# Antibody recognition of a Novosphingobium carrier domain

The target is a carrier domain-containing protein from Novosphingobium sp., possibly one domain of a longer chain: MPMSVDDAMAMFRDLLSELGREETAGRLSADTTVKELDLDSLEILEFLMLVDDRAGVEIEAEESGFDTSVGVLAELISQRSS

The starting binder is an antibody Fv: VH: EVQLVQSGAEVKKPGASVKVSCKASGYTFTLDFIYWVRQAPGQGLEWIGEISLSGSSTNFNEKFKSRATLTVDTSTSTAYLELSSLRSEDTAVYYCARLVQGGYWGQGTLVTVSS VL: DIQMTQSPSSLSASVGDRVTITCKASQNIYSSLAWFQQKPGKAPKGLIYSASYLWSGVPSRFSGSGSGTDFTLTISSLQPEDFATYYCQQYSSTPNTFGQGTKVEIK

Predicted starting complex, target first:
């Protein structure tokens, strides 16, 4: 079932809460950059795996960076989710 | 194929600095880091810190923050760990790793600090 | 800093044995725990992240479980190449910290 952009944003908040990043989850907006999530490498690995597990979307190397906003990622996930 | 190749072993005197390189080759995922740990002879692992491959994000173990510098040269895909004011307890094998892309590790760099 | 305590510090086992290693965190780390394998003279190798997810290429005989403060690595049927030292590591807070290691030796 395709995920809306709002659904993807809600999923991101849930994932951040599961990492123990409650304050970040509460402040998350479409303009928040990946850098501003302040995740370390293993948290990023966990986050990407959980996105794949829940939305069926594998993010490609050229599609994201630390300056990429979560809103951009949410749109990408929404476009590719089935 | 992803590979991490580290610079060779170093022998240093107390008070000197050392700079260990870690060259990444192969496909690069932009959300990845170069992860740095060390291991003193016969001891366990100690986290030093990490730096994103873009150079835009750095996380340090506060223990090392005053003496350690992590950098990346994006044009050569090479990360560097520089550790200053060396002491004998800094004698260790220093490892770099890329954990987001399948857990690839460098071969290690032995740094020996002795007078 | 979050202290990670592994048990046991060493064990002897035979090929085919089921091996269980535990790791306890001094405070809640959610599921932000990784397991690494290291053989003498070699770099560590990632086995498990997020308490239970295998890194790519890791044999299915390795499994992990737990959340909060108590975590377990299990090798369902020990193979000759599994004799190594195993480390847990938390990444819930800075600094990331490792357990002291568990050496798995040939009986």
């Amino acid at each position: 079932m395709p995920m809306s952009v709002d659904d993807a944003m809600a999923m991101f908040r849930d994932l951040l809460s599961e990492l123990g990043r409650e304050e970040t989850a509460g402040r998350l907006s479409a303009d928040t950059t990946v850098k501003e999530l302040d995740l370390d490498s293993l948290e990023i690995l966990e986050f990407l795996m959980l996105v794949d597990d829940r939305a069926g979307v594998e993010i490609e190397a050229e599609e994201s960076g630390f300056d990429t906003s979560v809103g951009v990622l949410a749109e990408l996930i929404s476009q590719r989710s089935s | 194929e992803v590979q991490l190749v580290q610079s060779g072993a170093e022998v240093k005197k107390p008070g000197a600095s050392v700079k260990v390189s870690c060259k990444a080759s192969g496909y690069t995922f932009t959300l990845d880091f170069i992860y740095w740990v060390r291991q003193a002879p016969g001891q366990g692992l100690e986290w030093i810190g990490e730096i994103s491959l873009s150079g835009s994000s750095t996380n340090f173990n506060e223990k090392f923050k005053s003496r350690a510098t992590l950098t990346v040269d994006t044009s050569t895909s090479t990360a560097y760990l520089e550790l200053s004011s060396l002491r004998s307890e800094d004698t260790a094998v220093y490892y770099c790793a890329r954990l987001v892309q399948g857990g690839y590790w460098g071969q290690g760099t032995l740094v020996t600090v002795s007078s | 800093d979050i202290q990670m305590t592994q048990s046991p510090s060493s064990l002897s086992a035979s090929v085919g044995d089921r091996v269980t290693i535990t790791c306890k965190a001094s405070q809640n780390i959610y599921s932000s725990l990784a397991w690494f394998q290291q053989k003498p003279g070699k770099a560590p190798k990632g086995l498990i992240y997020s308490a239970s997810y295998l890194w790519s290429g890791v044999p299915s005989r390795f499994s992990g479980s737990g959340s909060g403060t108590d975590f377990t690595l299990t090798i369902s049927s020990l193979q000759p190449e599994d004799f190594a030292t195993y480390y847990c590591q938390q990444y819930s807070s800075t600094p990331n910290t490792f357990g002291q290691g568990t050496k798995v030796e040939i009986k």

The site centres on a helix bearing the hydrophobic Leu42, Leu45 and Met49 alongside Ser41, Glu46 and Asp53. An acidic loop containing Asp38 and Asp40 precedes it, and patches at Leu19–Gly20 and Ala61–Phe66 flank it. Binder residues carry the prefix H: (heavy chain) or L: (light chain), and target residues carry none. Numbering is sequential along each chain and follows no antibody scheme. All structures and binding outcomes here are computed, and none is measured. Each variant is built on and compared with the current lead, initially the starting Fv.

(1) With L:Y49M and L:Q89F, the modelled complex seems more loosely bound. Framework residue L:Tyr49 lies against Leu45, Glu46 and Met49, whereas methionine touches Leu42 and Leu45. Position L:89 only grazes Leu42 with either side chain. Two heavy-chain hydrogen bonds also disappear. The broad ring may cover the helix better, though the substitutions cannot be judged separately.

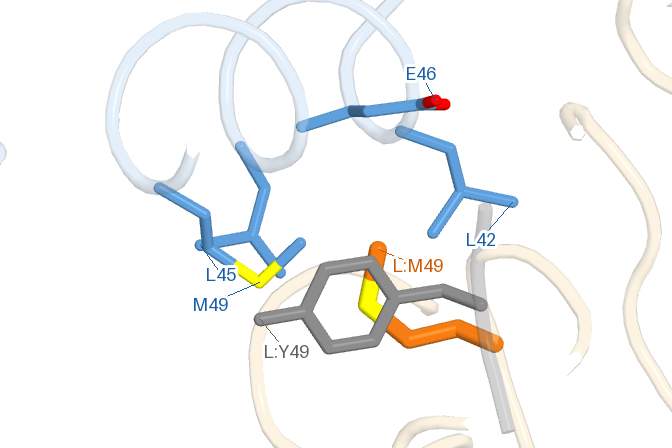
L:Y49M beside Leu42, Leu45, Glu46 and Met49, with the old side chain in gray, the new one in orange and target residues in blue. These views use one predicted model apiece and draw its polar contacts as dashes; the description keeps to bonds found in a majority of the models.

(2) Together, H:F29Y and L:T94R are predicted to help binding. In CDR-H1, tyrosine keeps the contacts with Leu48 and Ala61 and adds Glu60. In CDR-L3, threonine has no steady partner, but arginine forms a salt bridge with Asp38 and a hydrogen bond to its backbone. Pairing with the acidic loop plausibly outweighs the nearby positive charge of Arg21. Both substitutions enter the current lead.

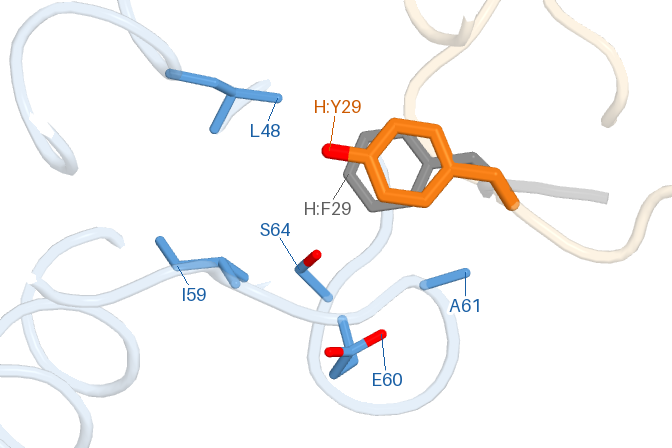
H:F29Y with Leu48, Glu60 and Ala61.

(3) Combining H:L31A, H:E50G and H:S56M is likely a large setback for predicted binding. In the current lead, H:Leu31 rests on Ser64, Gly65 and Phe66, H:Glu50 hydrogen-bonds to the side chain and backbone of Ser41, and the H:Ser56 backbone bonds to Lys35. The variant cannot be placed reliably, so its contacts are unknown. Glycine cannot supply the side-chain bonds to Ser41, which is one possible cause.

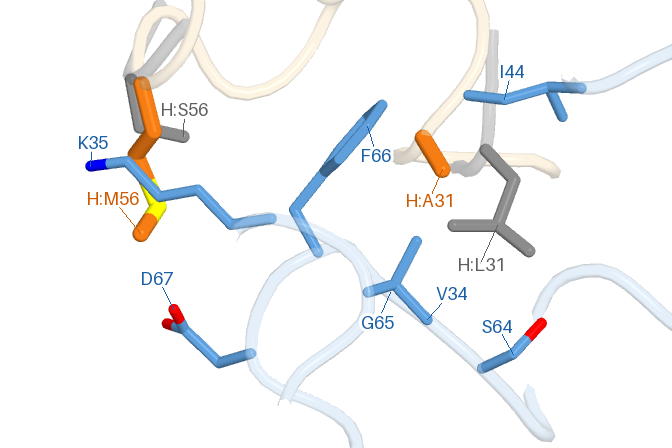
H:L31A and H:S56M near Lys35, Ser64, Gly65 and Phe66, with the variant laid onto the earlier design's pose.

(4) Given H:V100L, L:S31R and L:N96H, the binder is expected to bind better. In CDR-H3, leucine meets Ser41, Ile44 and Leu45 as valine does, perhaps filling the space more fully. L:His96 keeps the asparagine's hydrogen bond to Asp40 and also packs against it, while L:Arg31, like serine, merely brushes Glu46. Elsewhere, L:Tyr53 gains a hydrogen bond to Asp53. The credit cannot be divided, and all three are carried forward.

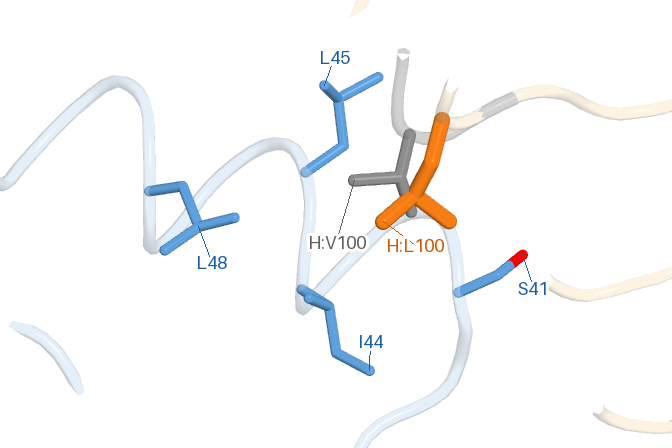
H:V100L with Ser41, Ile44, Leu45 and Leu48.

(5) When H:S52G and H:L100T are made, predicted binding goes down. Glycine gives up the serine's contact with Phe66 in CDR-H2. Threonine, shorter and more polar than leucine, retains Ser41 but loses Ile44 and Leu45. Either loss of packing could account for the decline.

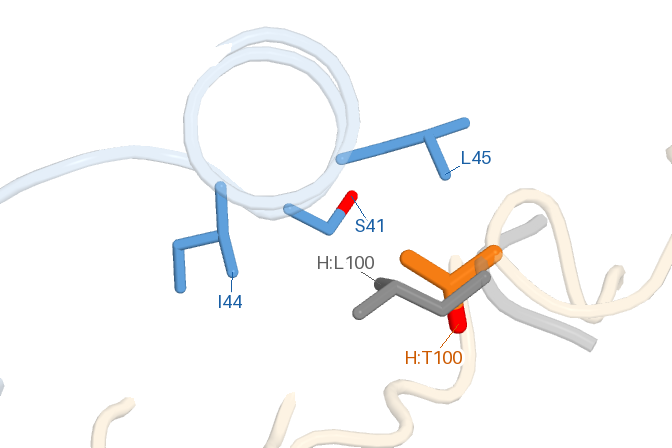
H:L100T with Ser41, Ile44 and Leu45.

(6) For H:L31F, H:F33Y and L:Y30L, the computed result is a large loss relative to the current lead. H:Phe31 extends the leucine's contacts to Val34 and Ile44, and H:Tyr33 keeps those of phenylalanine with Ser41, Ile44 and Phe66. In CDR-L1, leucine only skims the Leu19–Gly20 patch that tyrosine covers. That loss may contribute, as may crowding in CDR-H1, where the added contacts do not rescue the variant.

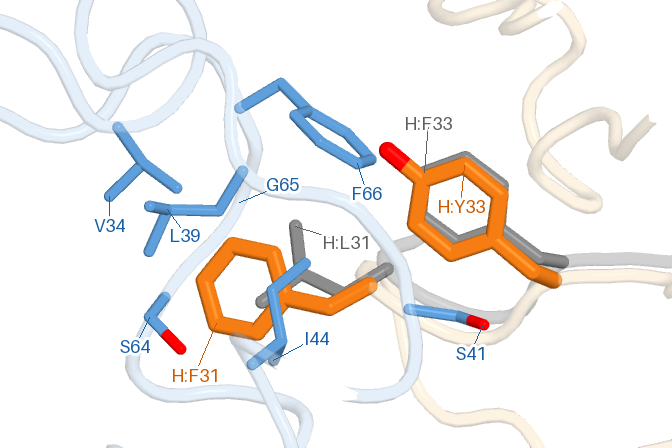
H:L31F and H:F33Y with Val34, Ser41, Ile44 and Phe66.

(7) With L:Y49L, L:S50F and L:R94Y, the modelled complex seems far more loosely bound. L:Leu49 keeps the tyrosine's partners and adds Leu42. L:Phe50 touches Glu46 and Leu50 but lacks the serine's hydrogen bond to Glu46. L:Tyr94 merely rests on Asp40, where arginine forms salt bridges with both Asp38 and Asp40. Packing appears to be a poor exchange for polar bonds to these carboxylates.

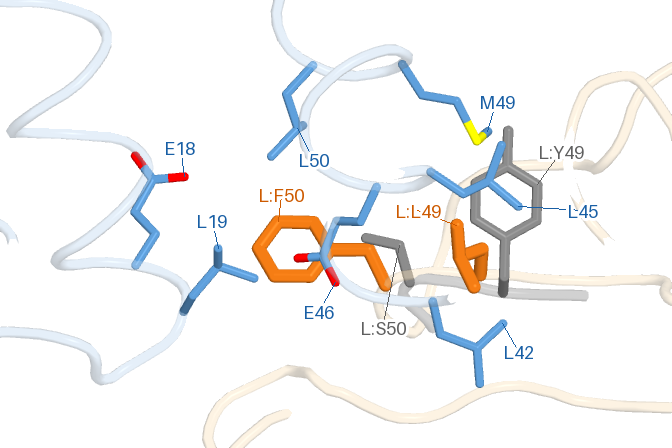
L:Y49L and L:S50F with Leu42, Leu45, Glu46, Met49 and Leu50.

(8) The pair H:E50Q and L:Y30Q is predicted to hurt binding. H:Gln50 removes a negative charge close to Asp40 and hydrogen-bonds to that residue, but it abandons both bonds to Ser41. H:Asn59 also loses its bond to Asp40. L:Gln30 still meets Leu19 and Gly20, though without a ring. The Ser41 bonds may be worth more than relief from charge repulsion, but the second substitution leaves this uncertain.

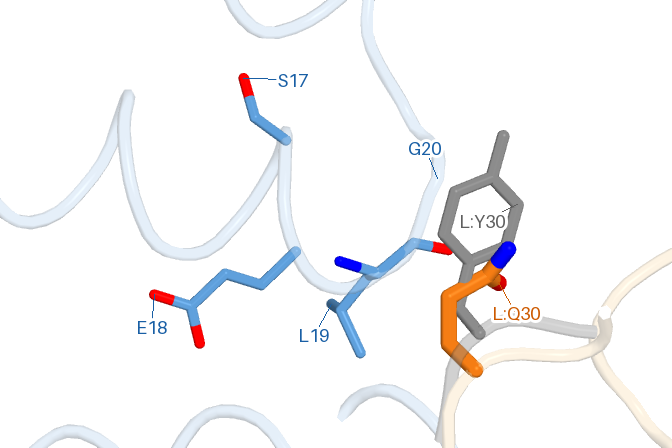
L:Y30Q with Glu18, Leu19 and Gly20.

(9) H:Y35E alone is likely a setback for predicted binding. The tyrosine makes only glancing contact with Ser41 and Leu42, and glutamate gains a hydrogen bond to Ser41, so the contacts do not explain the result. Another carboxylate near the acidic loop may cost more to bury than its bond repays.

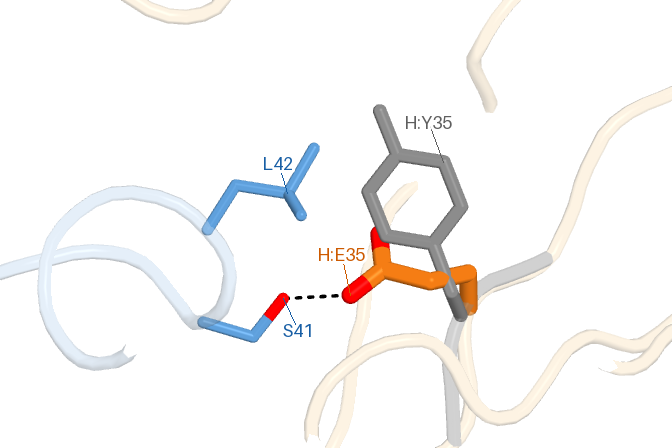
H:Y35E with Ser41 and Leu42.

(10) Given H:E50D, H:L99N and L:Y91W, the binder is expected to bind far worse. All three original residues grip the start of the central helix: H:Glu50 bonds to Ser41, H:Leu99 meets Leu42, and L:Tyr91 lies against Leu42 and Glu43 while bonding to Glu46. No dependable binding geometry emerges for the variant. A shorter acid, a polar group beside Leu42 or a larger ring without a hydroxyl could each be responsible.

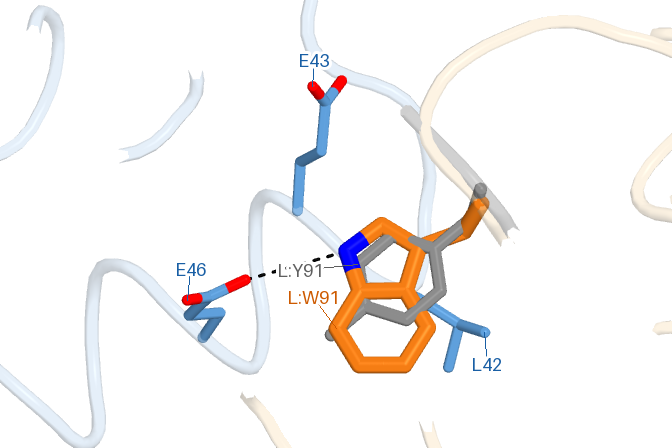
L:Y91W with Leu42, Glu43 and Glu46.

(11) When L:Y30S is made, predicted binding falls. Serine loses the tyrosine's packing against Leu19 and Gly20 and just reaches Glu18. This single substitution suggests that the patch rewards a broad side chain, consistent with the poorer leucine and glutamine variants.

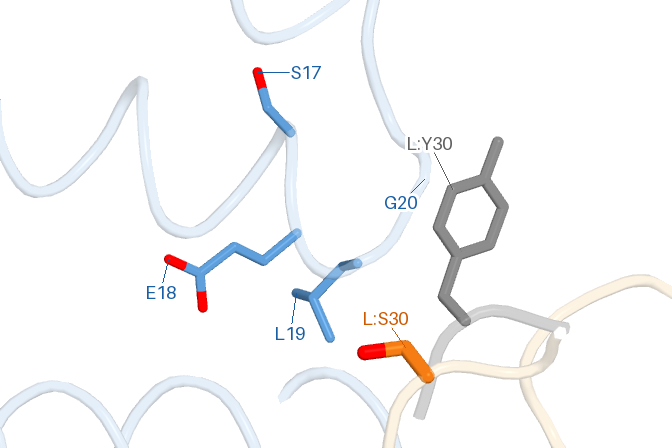
L:Y30S with Glu18, Leu19 and Gly20.

(12) For H:S56K, the computed result is approximate parity with the current lead. Lysine preserves the backbone bond to Lys35 and the contact with Phe66, and adds a salt bridge to Asp67. Such a bridge may gain little once the costs of shedding water and ordering a flexible side chain are paid. Serine is retained.

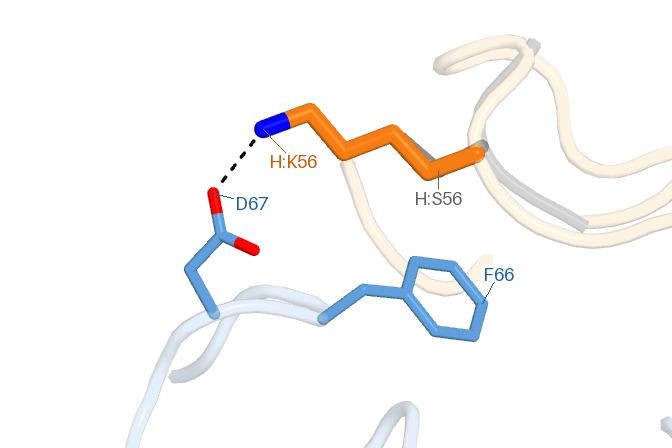
H:S56K with Phe66 and Asp67.

(13) With H:L31S, the modelled complex seems more tightly bound. Serine gives up the leucine's contact with Ser64, stays against Gly65 and Phe66, and gains a hydrogen bond to the Phe66 backbone. H:Tyr27 also gains a bond to Glu62, although H:Ser56 loses its contacts. This loop appears to suit a small polar partner, which neither alanine nor phenylalanine provides. The variant becomes the current lead.

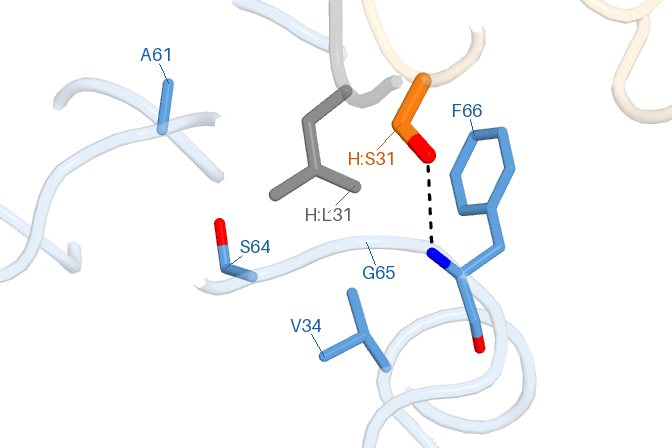
H:L31S with Ser64, Gly65 and Phe66.

(14) The reversion L:R94T is predicted to hurt binding. Threonine has no lasting contact, so the salt bridges to Asp38 and Asp40 and the bond to the Asp38 backbone all vanish. H:Asn59 loses its bond to Asp40 as well. Made alone, this substitution shows that the arginine contributes in the model, probably through its reach and charge.

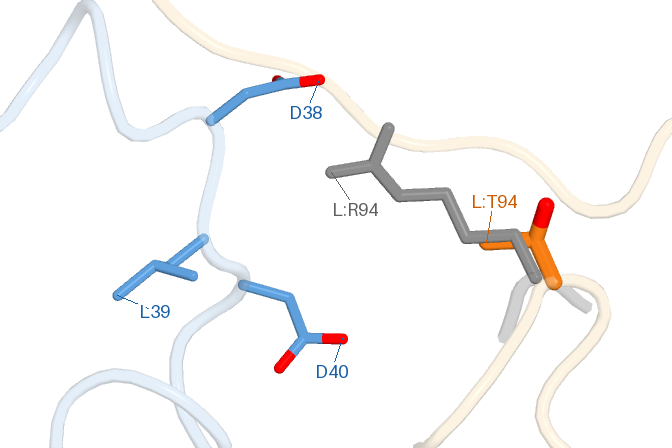
L:R94T with Asp38, Leu39 and Asp40.

(15) Combining H:F33Y and L:Y53M is likely a large setback for predicted binding. H:Tyr33 keeps Ser41 and Phe66 and adds Ile44. In CDR-L2, methionine retains only Met49, losing the tyrosine's packing against Leu50 and Asp53 and its hydrogen bond to Asp53. That loss is a plausible cause. However, H:F33Y also occurs in variant 6, so its added hydroxyl may share the blame.

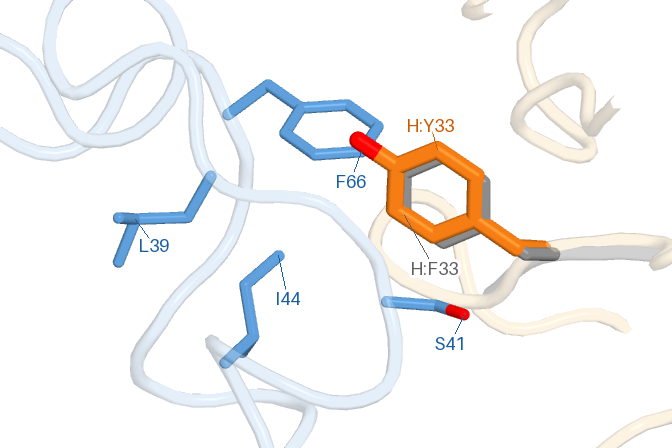
H:F33Y with Ser41, Ile44 and Phe66.

(16) Given H:Y29S, L:S50K and L:Y53N, the binder is expected to bind far worse. H:Ser29 trades packing against Ala61 and Glu62 for a bond to the Ala61 backbone. L:Lys50 touches Glu46 and Met49, but loses the hydrogen bond to Glu46 and forms no salt bridge. L:Asn53 keeps only Met49 of the tyrosine's three partners. These losses at both ends of the interface probably add up.

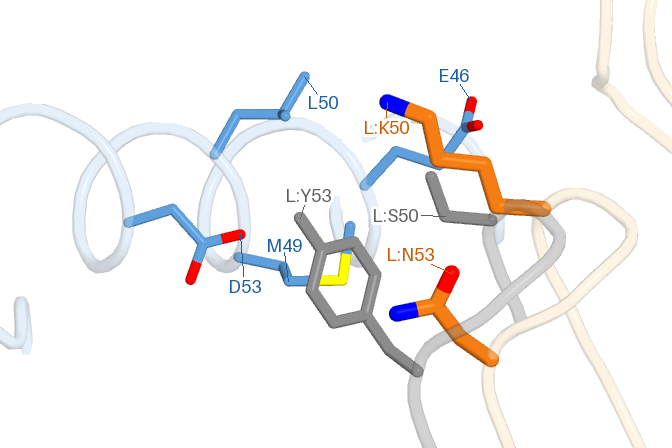
L:Y53N and L:S50K with Glu46, Met49, Leu50 and Asp53.

The best design overall is variant 13, which carries H:F29Y, H:L31S, H:V100L, L:S31R, L:T94R and L:N96H. It is predicted to bind far better than the starting Fv, with a confidently modelled interface.

Its sequence is: VH: EVQLVQSGAEVKKPGASVKVSCKASGYTYTSDFIYWVRQAPGQGLEWIGEISLSGSSTNFNEKFKSRATLTVDTSTSTAYLELSSLRSEDTAVYYCARLLQGGYWGQGTLVTVSS VL: DIQMTQSPSSLSASVGDRVTITCKASQNIYRSLAWFQQKPGKAPKGLIYSASYLWSGVPSRFSGSGSGTDFTLTISSLQPEDFATYYCQQYSSRPHTFGQGTKVEIK

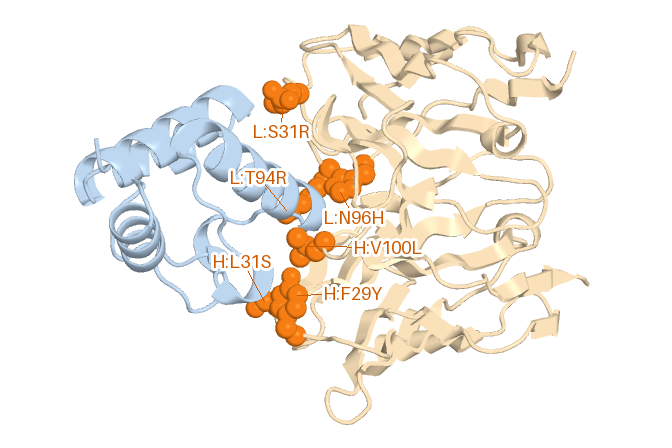
The final complex, with the target in pale blue, the binder in pale orange and side chains that differ from the start as orange spheres.

The predictions favor hydrophobic cover over the central helix, with polar partners for the surrounding acids. The clearest preferences, each tested alone, are arginine at L:94 for Asp38 and Asp40, serine at H:31 for the Phe66 backbone, and tyrosine at L:30 for Leu19 and Gly20.

Combined variants give less direct support for leucines at H:99 and H:100 and tyrosines at L:49, L:53 and L:91 along the helix. They also favor keeping H:Phe33 against Phe66, H:Glu50 bonded to Ser41 and L:Ser50 bonded to Glu46. The predictions argue against an acid at H:35, against removing the rings that cover the target, and against trading bonds to its carboxylates for bulk. An extra hydrogen bond or salt bridge does not by itself ensure a predicted gain.